# Interface mutations in a minibinder against CopZ

## The starting interface

The starting design was an 84-residue minibinder directed at the copper chaperone CopZ from Bacillales.

Target sequence: MKTETLQVKGMSCGHCVNSVESAVKEAGGAAKVDLSAGKVTVEYDEAKLSLQSIKEAIEEQGYDVV

Starting binder: SEFMRRARQAAITARFAVEDRDYEHVGRIARFRAERRSREQLRMFYIELAKELGPRYADLIYYYAENPDRVEEFVRDFIRLARQ

A model of the two together, with the target as the first chain:
Amino acid sequence: MKTETLQVKGMSCGHCVNSVESAVKEAGGAAKVDLSAGKVTVEYDEAKLSLQSIKEAIEEQGYDVV
Amino acid sequence: SEFMRRARQAAITARFAVEDRDYEHVGRIARFRAERRSREQLRMFYIELAKELGPRYADLIYYYAENPDRVEEFVRDFIRLARQ
């Protein structure tokens, strides 16, 4: 299991939290959003899932992972 | 499938963006998917999007479901319609 904190731009509302957390869950990871900081902390099994796949899941929702 | 679930999630996100009047967010979703997805996958996204956004946008979105190579035209036309 690996934990990474990502900076994510474009998250301006409470529904954005659910969108990001659901997208990461559908990709196979777990996410916790700190909306005021613009940060997403992700946890995933690096043997099964790449960080790039998690970033793409978030970007697919229209957010910009820096 | 995973792609279908993610397409539906993206459509739900777009609905919330429209409710917040962040119409450019819908454009960002569509552009990302147009760059990364097959014609059929993008068509399925547009179908899910039309379902989420409802009848005001449905005719426009279904036209672009059949013309998914025209994403920039979709974004332009969508934002114009949304701001009316």
């Amino acid at each position: 299991m690996k934990t990474e904190t990502l900076q994510v731009k474009g998250m301006s509302c409470g529904h954005c939290v659910n969108s990001v957390e659901s997208a990461v869950k559908e990709a196979g990871g777990a996410a916790k959003v700190d909306l005021s900081a613009g940060k997403v902390t992700v946890e995933y099994d690096e043997a099964k899932l790449s960080l790039q796949s998690i970033k793409e899941a978030i970007e697919e929702q229209g957010y910009d992972v820096v | 499938s995973e792609f279908m679930r993610r397409a539906r999630q993206a459509a739900i996100t777009a609905r919330f963006a429209v409710e917040d009047r962040d119409y450019e967010h819908v454009g960002r979703i569509a552009r990302f998917r147009a760059e990364r997805r097959s014609r059929e996958q993008l068509r399925m996204f547009y179908i899910e999007l039309a379902k989420e956004l409802g009848p005001r946008y449905a005719d426009l979105i279904y036209y672009y479901a059949e013309n998914p190579d025209r994403v920039e035209e979709f974004v332009r036309d969508f934002i114009r319609l949304a701001r009316q």

All structures and binding outcomes described here came from computational prediction, and none was measured experimentally. Target residues are marked as such, and all others belong to the binder.

The binder lay against CopZ through its first two helices. On helix 1, R5 and R6 formed salt bridges with target E26 and E60, respectively, T13 hydrogen-bonded to target S19 and Q61, and F16 rested on target H15. On helix 2, H25 and R28 hydrogen-bonded to the backbone of target Q61 and G62, respectively. I29 lay against target Q61, and F32 covered target E56, E59 and E60. R33 and the loop residue R37 both paired with target E60.

## Contacts along the two helices

The first design carried T13->Q + F16->S + F32->V and was predicted to bind more weakly than the starting design, which remained the working design. Q13 kept the hydrogen bond to target S19 but exchanged target Q61 for Y63. S16 still touched target H15, while V32 reached only E60 of the three target glutamates. Reduced coverage may have outweighed new contacts from Q9 and R36, although no single mutation could be blamed.

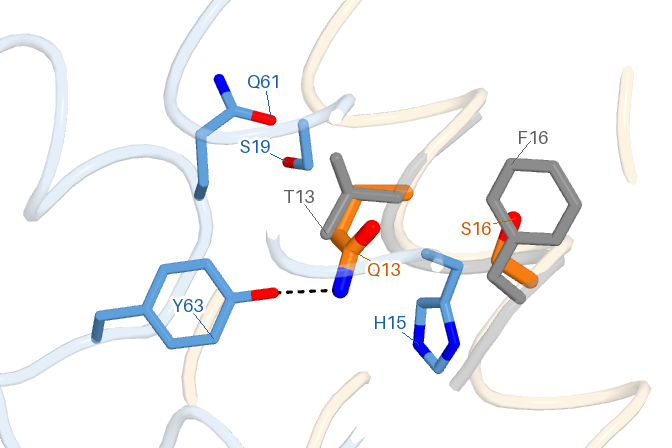
T13->Q + F16->S near target H15, S19, Q61 and Y63, with old side chains in gray, new ones in orange and target residues in blue. Throughout, dashed lines are the polar contacts of just the one model drawn; the text counts only contacts that most of the models share.

With I29->E, the predicted binding ranked far below that of the working design. Isoleucine had packed against target Q61, whereas the variant could not be placed reliably on CopZ. A carboxylate was probably costly to bury here, particularly near target E59 and E60.

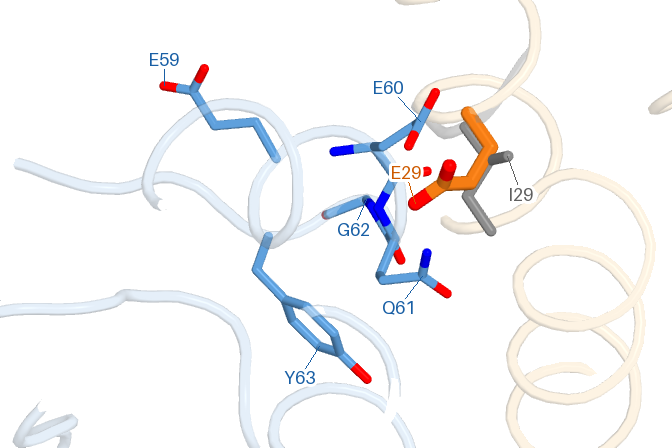
I29->E, superimposed on the earlier design's pose, with target E59 to Y63.

The H25->T variant lost much of its predicted affinity. Histidine had bonded to the backbone of target Q61 and rested on target G62 and Y63, and without it no dependable binding mode emerged. Threonine was plausibly too short to reproduce these contacts.

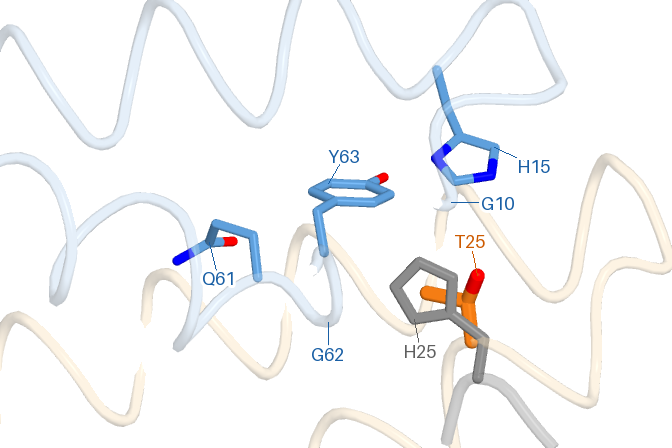
H25->T beside target H15, Q61, G62 and Y63.

For A10->Q + F16->Y, the result was a deterioration in computed binding. A10 on helix 1 had only grazed target E60 and Q61, whereas Q10 packed against target E60 and bonded to its backbone. Y16 stayed on target H15, and R5 lost its packing against target E26. The contacts gave no clear explanation, but an added hydrogen bond evidently did not ensure a better design.

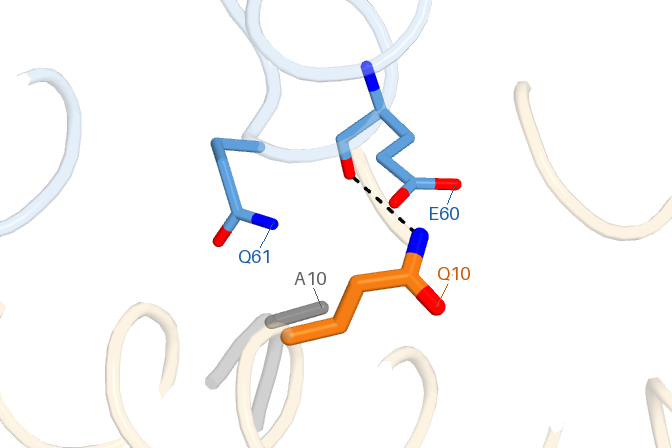
A10->Q beside target E60 and Q61.

Following R5->P + A10->Q + I29->E, the modelled complex showed severely impaired binding. Its geometry became uncertain, as it had with I29->E alone. Proline also removed the charge that had paired with target E26 and may have disturbed helix 1, but its contribution could not be separated.

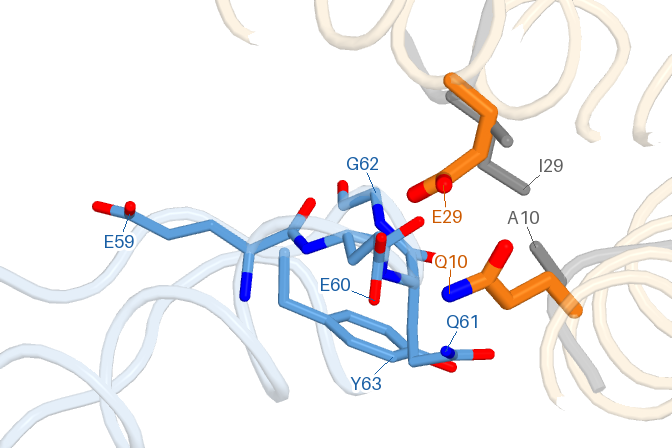
I29->E + A10->Q, overlaid on the earlier design's pose, with target E59 to Y63.

When H25->F + R36->V was introduced, predicted binding fell sharply. The binder had no well-defined position on the target. The loop residue R36 had only brushed target E56, making position 25 the likelier cause: phenylalanine offered a ring but no hydrogen-bond donor for the backbone of target Q61.

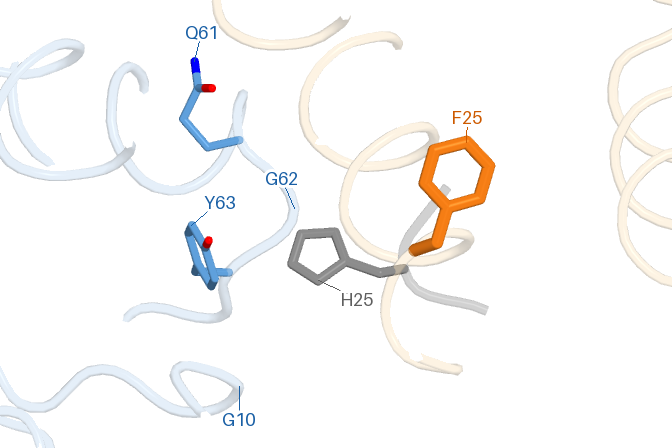
H25->F, placed in the earlier design's pose, with target G10, Q61, G62 and Y63.

The next design combined E2->Y + F16->S + H25->M and was predicted to bind far more weakly than the working design. Again, no reliable arrangement was found. E2 had sat at the fringe near target E26 and A27, and F16 had covered target H15. The result was consistent with a need for the polar ring at position 25, without isolating it.

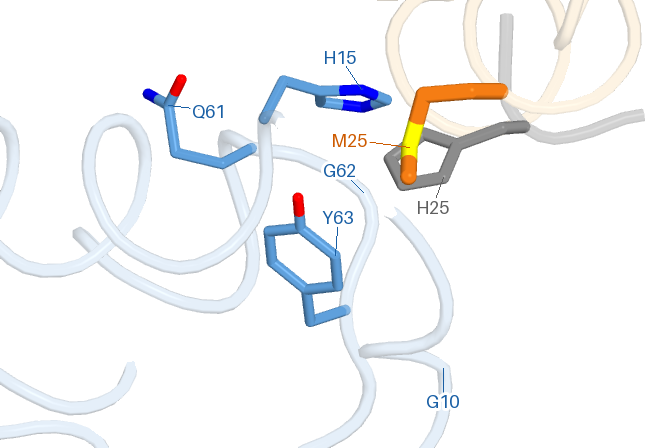
H25->M near target H15, Q61, G62 and Y63.

## The acidic patch and its surroundings

With F32->K, the binder ranked above the working design in predicted binding. Phenylalanine had lain across target E56, E59 and E60. Lysine kept the packing on target E59 and formed a salt bridge with target D64, while R36 gained one with target E59. A flexible cation probably suited this acidic surface better than a nonpolar ring. This variant became the working design.

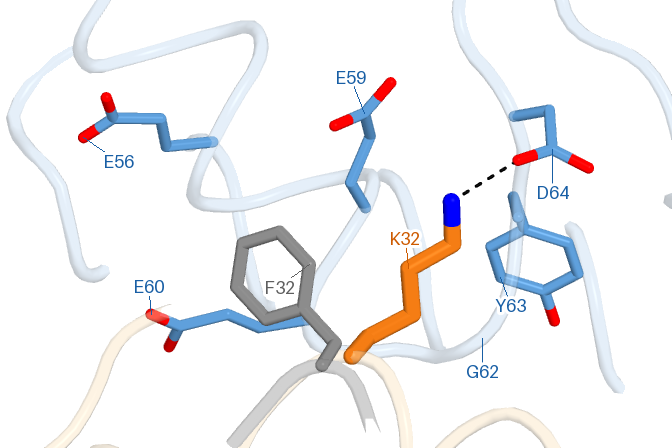
F32->K among target E56, E59, E60 and D64.

The R6->E + A10->Q variant suffered a large loss of predicted affinity. In the working design, R6 made only marginal contact with target A27 and E60, and E6 made no persistent contact. Q10 hydrogen-bonded to target E60. Reversing a charge near the acidic surface may have been unfavorable even at a distance, although A10->Q had also appeared only in weaker designs.

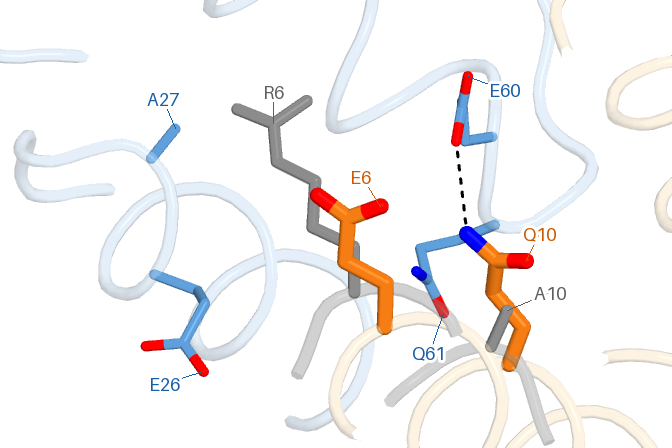
A10->Q + R6->E with target E26, A27, E60 and Q61.

The outcome of Q9->L + I29->F was a marked deterioration in computed binding. L9 on helix 1 packed against target S22 and A23, where glutamine had made little contact. F29 extended from target Q61 onto target E60 and G62. The added contacts did not explain the loss, though the larger ring may have fitted poorly in the space that isoleucine had occupied.

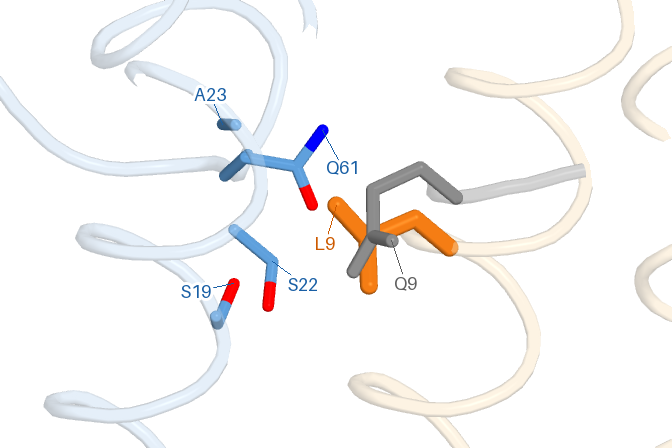
Q9->L facing target S19, S22, A23 and Q61.

Following I29->V + K32->I + R36->Q, predicted binding was greatly impaired. The shorter V29 scarcely reached target Q61. I32 touched target E59 and G62 but could not pair with target D64, and Q36 gave up the salt bridge to target E59. Looser packing and the removal of two positive charges could each have contributed.

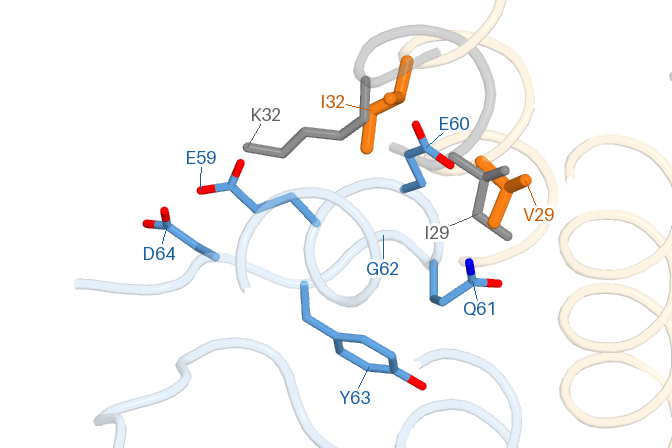
K32->I + I29->V with target E59 to D64.

## The faces opposite target H15 and E26

On introducing Q9->R + F16->E + E35->R, predicted binding went up. In place of glutamine's glancing contacts, R9 lay along target S22, A23, E26 and Q61 and formed a salt bridge with target E26, while R5 lost its own. Position 16 traded packing on target H15 for a hydrogen bond to target N18, and A17 and D20 picked up contacts with target H15. Loop position 35 had no stable contact before or after. The reach and charge of R9 offered a plausible explanation, but it was not tested alone. All three mutations were carried forward.

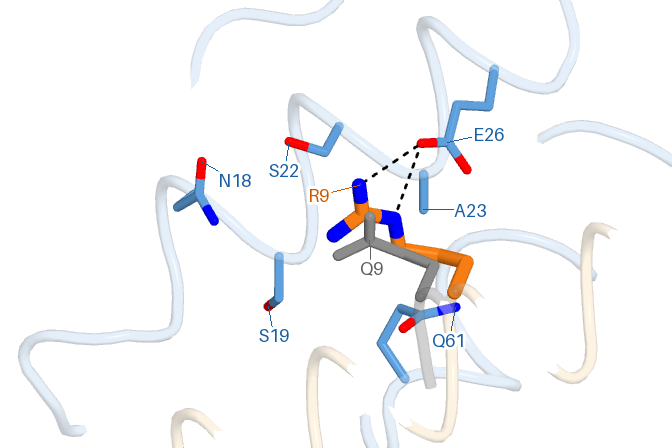
Q9->R beside target S22, A23, E26 and Q61.

A design carrying E16->D + H25->W was predicted to bind more weakly than the new working design. The shorter D16 lost the hydrogen bond to target N18. W25 preserved histidine's contacts, including the bond to the backbone of target Q61, and also reached target G10. Unlike threonine, phenylalanine and methionine, tryptophan shares histidine's ring NH, which may explain why a defined complex survived. The decline could have come from either its bulk or the shortened residue 16.

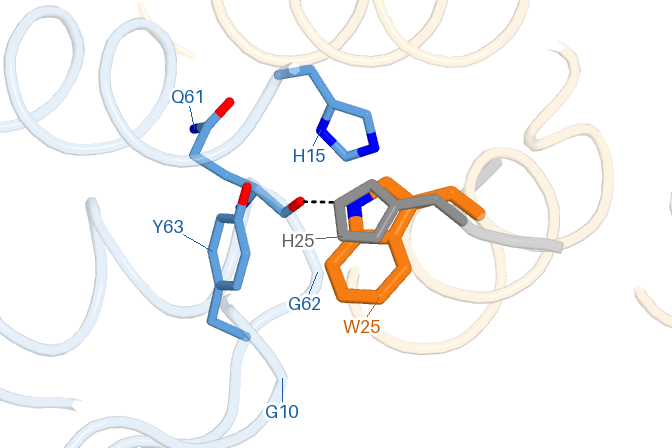
H25->W with target G10, H15, Q61, G62 and Y63.

## Side chains around target E60 and neighboring sites

With R33->M + L42->V, the binder was predicted to rank above the working design. M33 replaced a salt bridge to target E60 with packing against the same residue, while position 42 on helix 3 remained outside the interface. K32 gained a salt bridge to target E59, and T13 and E16 bonded to target S19 as some contacts with target H15 and N18 disappeared. Because R37 also paired with target E60, nonpolar packing may have been more useful than another charge, although an indirect effect of V42 remained possible. Both mutations entered the working design.

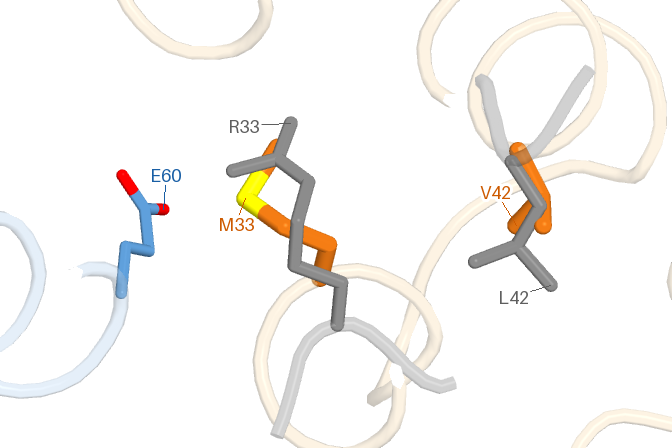
R33->M + L42->V, shown with target E60.

The K32->R variant lost predicted affinity. Arginine made the same salt bridges as lysine, to target E59 and D64, so its own contacts did not explain the difference. Elsewhere, H25 gained packing and R6 lost a salt bridge to target E56. The broader guanidinium group may have shifted the fit, suggesting that shape mattered here as well as charge.

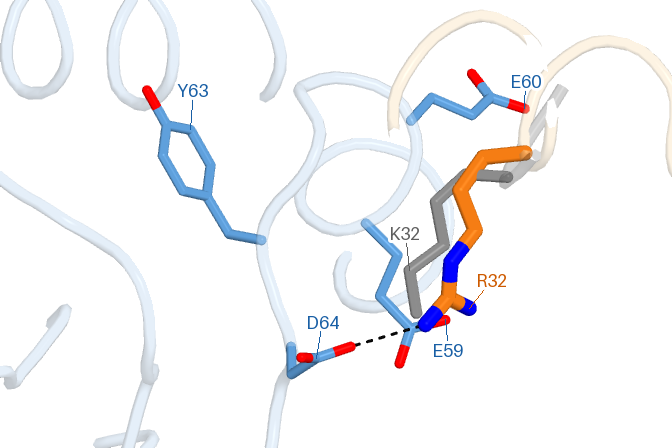
K32->R near target E59, E60, Y63 and D64.

For K32->R + R37->Y + D59->E, the finding was a steep decline in modelled binding. R32 stayed paired with target D64 but moved from target E59 to G62. Y37 replaced the salt bridge to target E60 with a hydrogen bond and packing, and T13 and E16 lost their bonds to target S19. Binder position 59, on helix 4, made no lasting contact in either form. Weaker charge pairing with the acidic patch was a plausible cause.

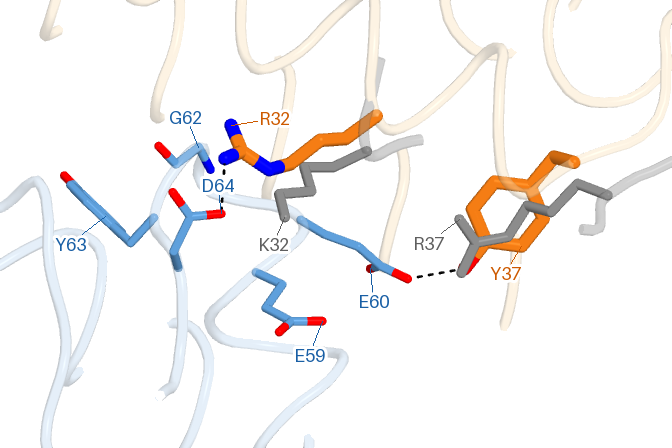
K32->R + R37->Y with target E59, E60, G62 and D64.

Following R5->M + R9->Q + R37->Y, the complex showed strongly impaired binding in the prediction. M5 lost arginine's hydrogen bond to the backbone of target E26. Q9 still lay on target S22 and A23 but no longer engaged target E26 or Q61, and Y37 again made a neutral contact with target E60. Removing three arginines probably weakened attraction to both acidic regions.

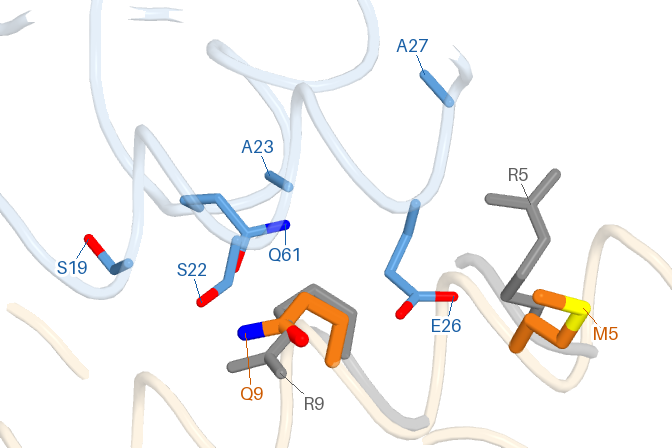
R9->Q + R5->M facing target S22, A23, E26 and Q61.

When R28->Q + M33->R was made, predicted binding went down. Q28 retained the packing on target G62 and R33 recovered its salt bridge to target E60, but R6 lost its pairing with target E56, and the bonds from T13 and E16 to target S19 disappeared. With V42 still present, this supported a preference for methionine at position 33, although the charge lost at position 28 could also have mattered.

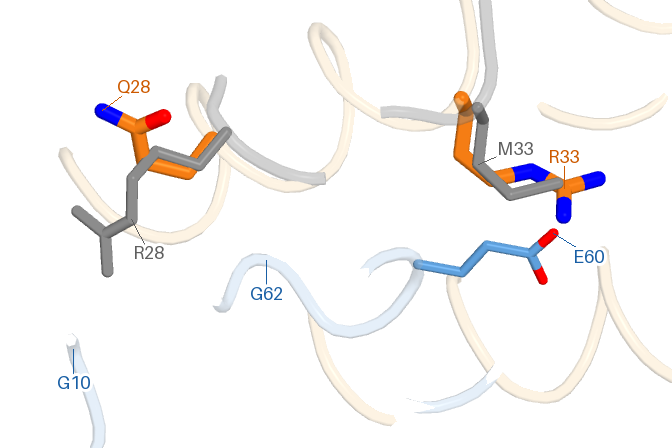
R28->Q + M33->R with target G10, E60 and G62.

## The complete interface

The best design overall carried Q9->R + F16->E + F32->K + R33->M + E35->R + L42->V. It was predicted to bind far better than the starting design, and its interface was modelled with confidence. In that model R35, initially without a steady partner, formed a salt bridge with target E59.

Final binder: SEFMRRARRAAITAREAVEDRDYEHVGRIARKMARRRSREQVRMFYIELAKELGPRYADLIYYYAENPDRVEEFVRDFIRLARQ

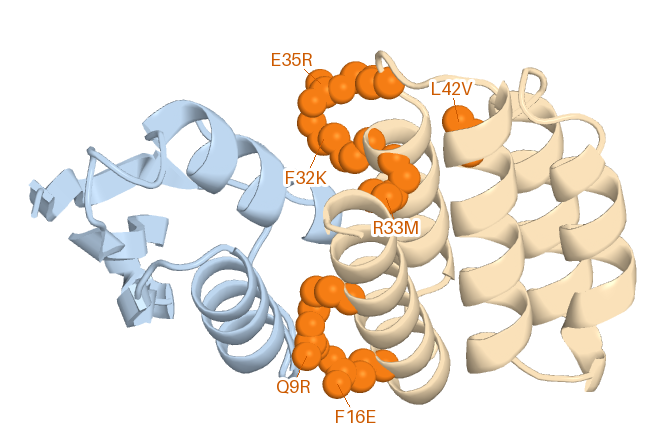
The final complex, with CopZ in pale blue, the binder in pale orange and side chains that differ from the start as orange spheres.

The predictions favored a closely fitted center over target Q61 to Y63. Position 25 appeared to need a ring able to donate a hydrogen bond, with histidine in the best design, and position 29 a hydrophobic side chain of isoleucine's size. Nearby, R28 rested on target G62 and M33 on target E60, while the polar T13 and E16 bonded to target S19.

Around this center, the predictions favored long cationic side chains reaching the target's carboxylates: R9 for target E26, R6 for target E56 and E60, R37 for target E60, and K32 for target E59 and D64. The evidence was most direct for H25, I29 and K32, the positions varied singly, with lysine preferred to both phenylalanine and arginine. The predictions argued against a negative charge at position 29 and loss of the ring donor at position 25. Combined mutations also cautioned against glutamate at position 6, glutamine at position 10, resizing I29 and replacing R37 with tyrosine, even where the new side chain made additional contacts.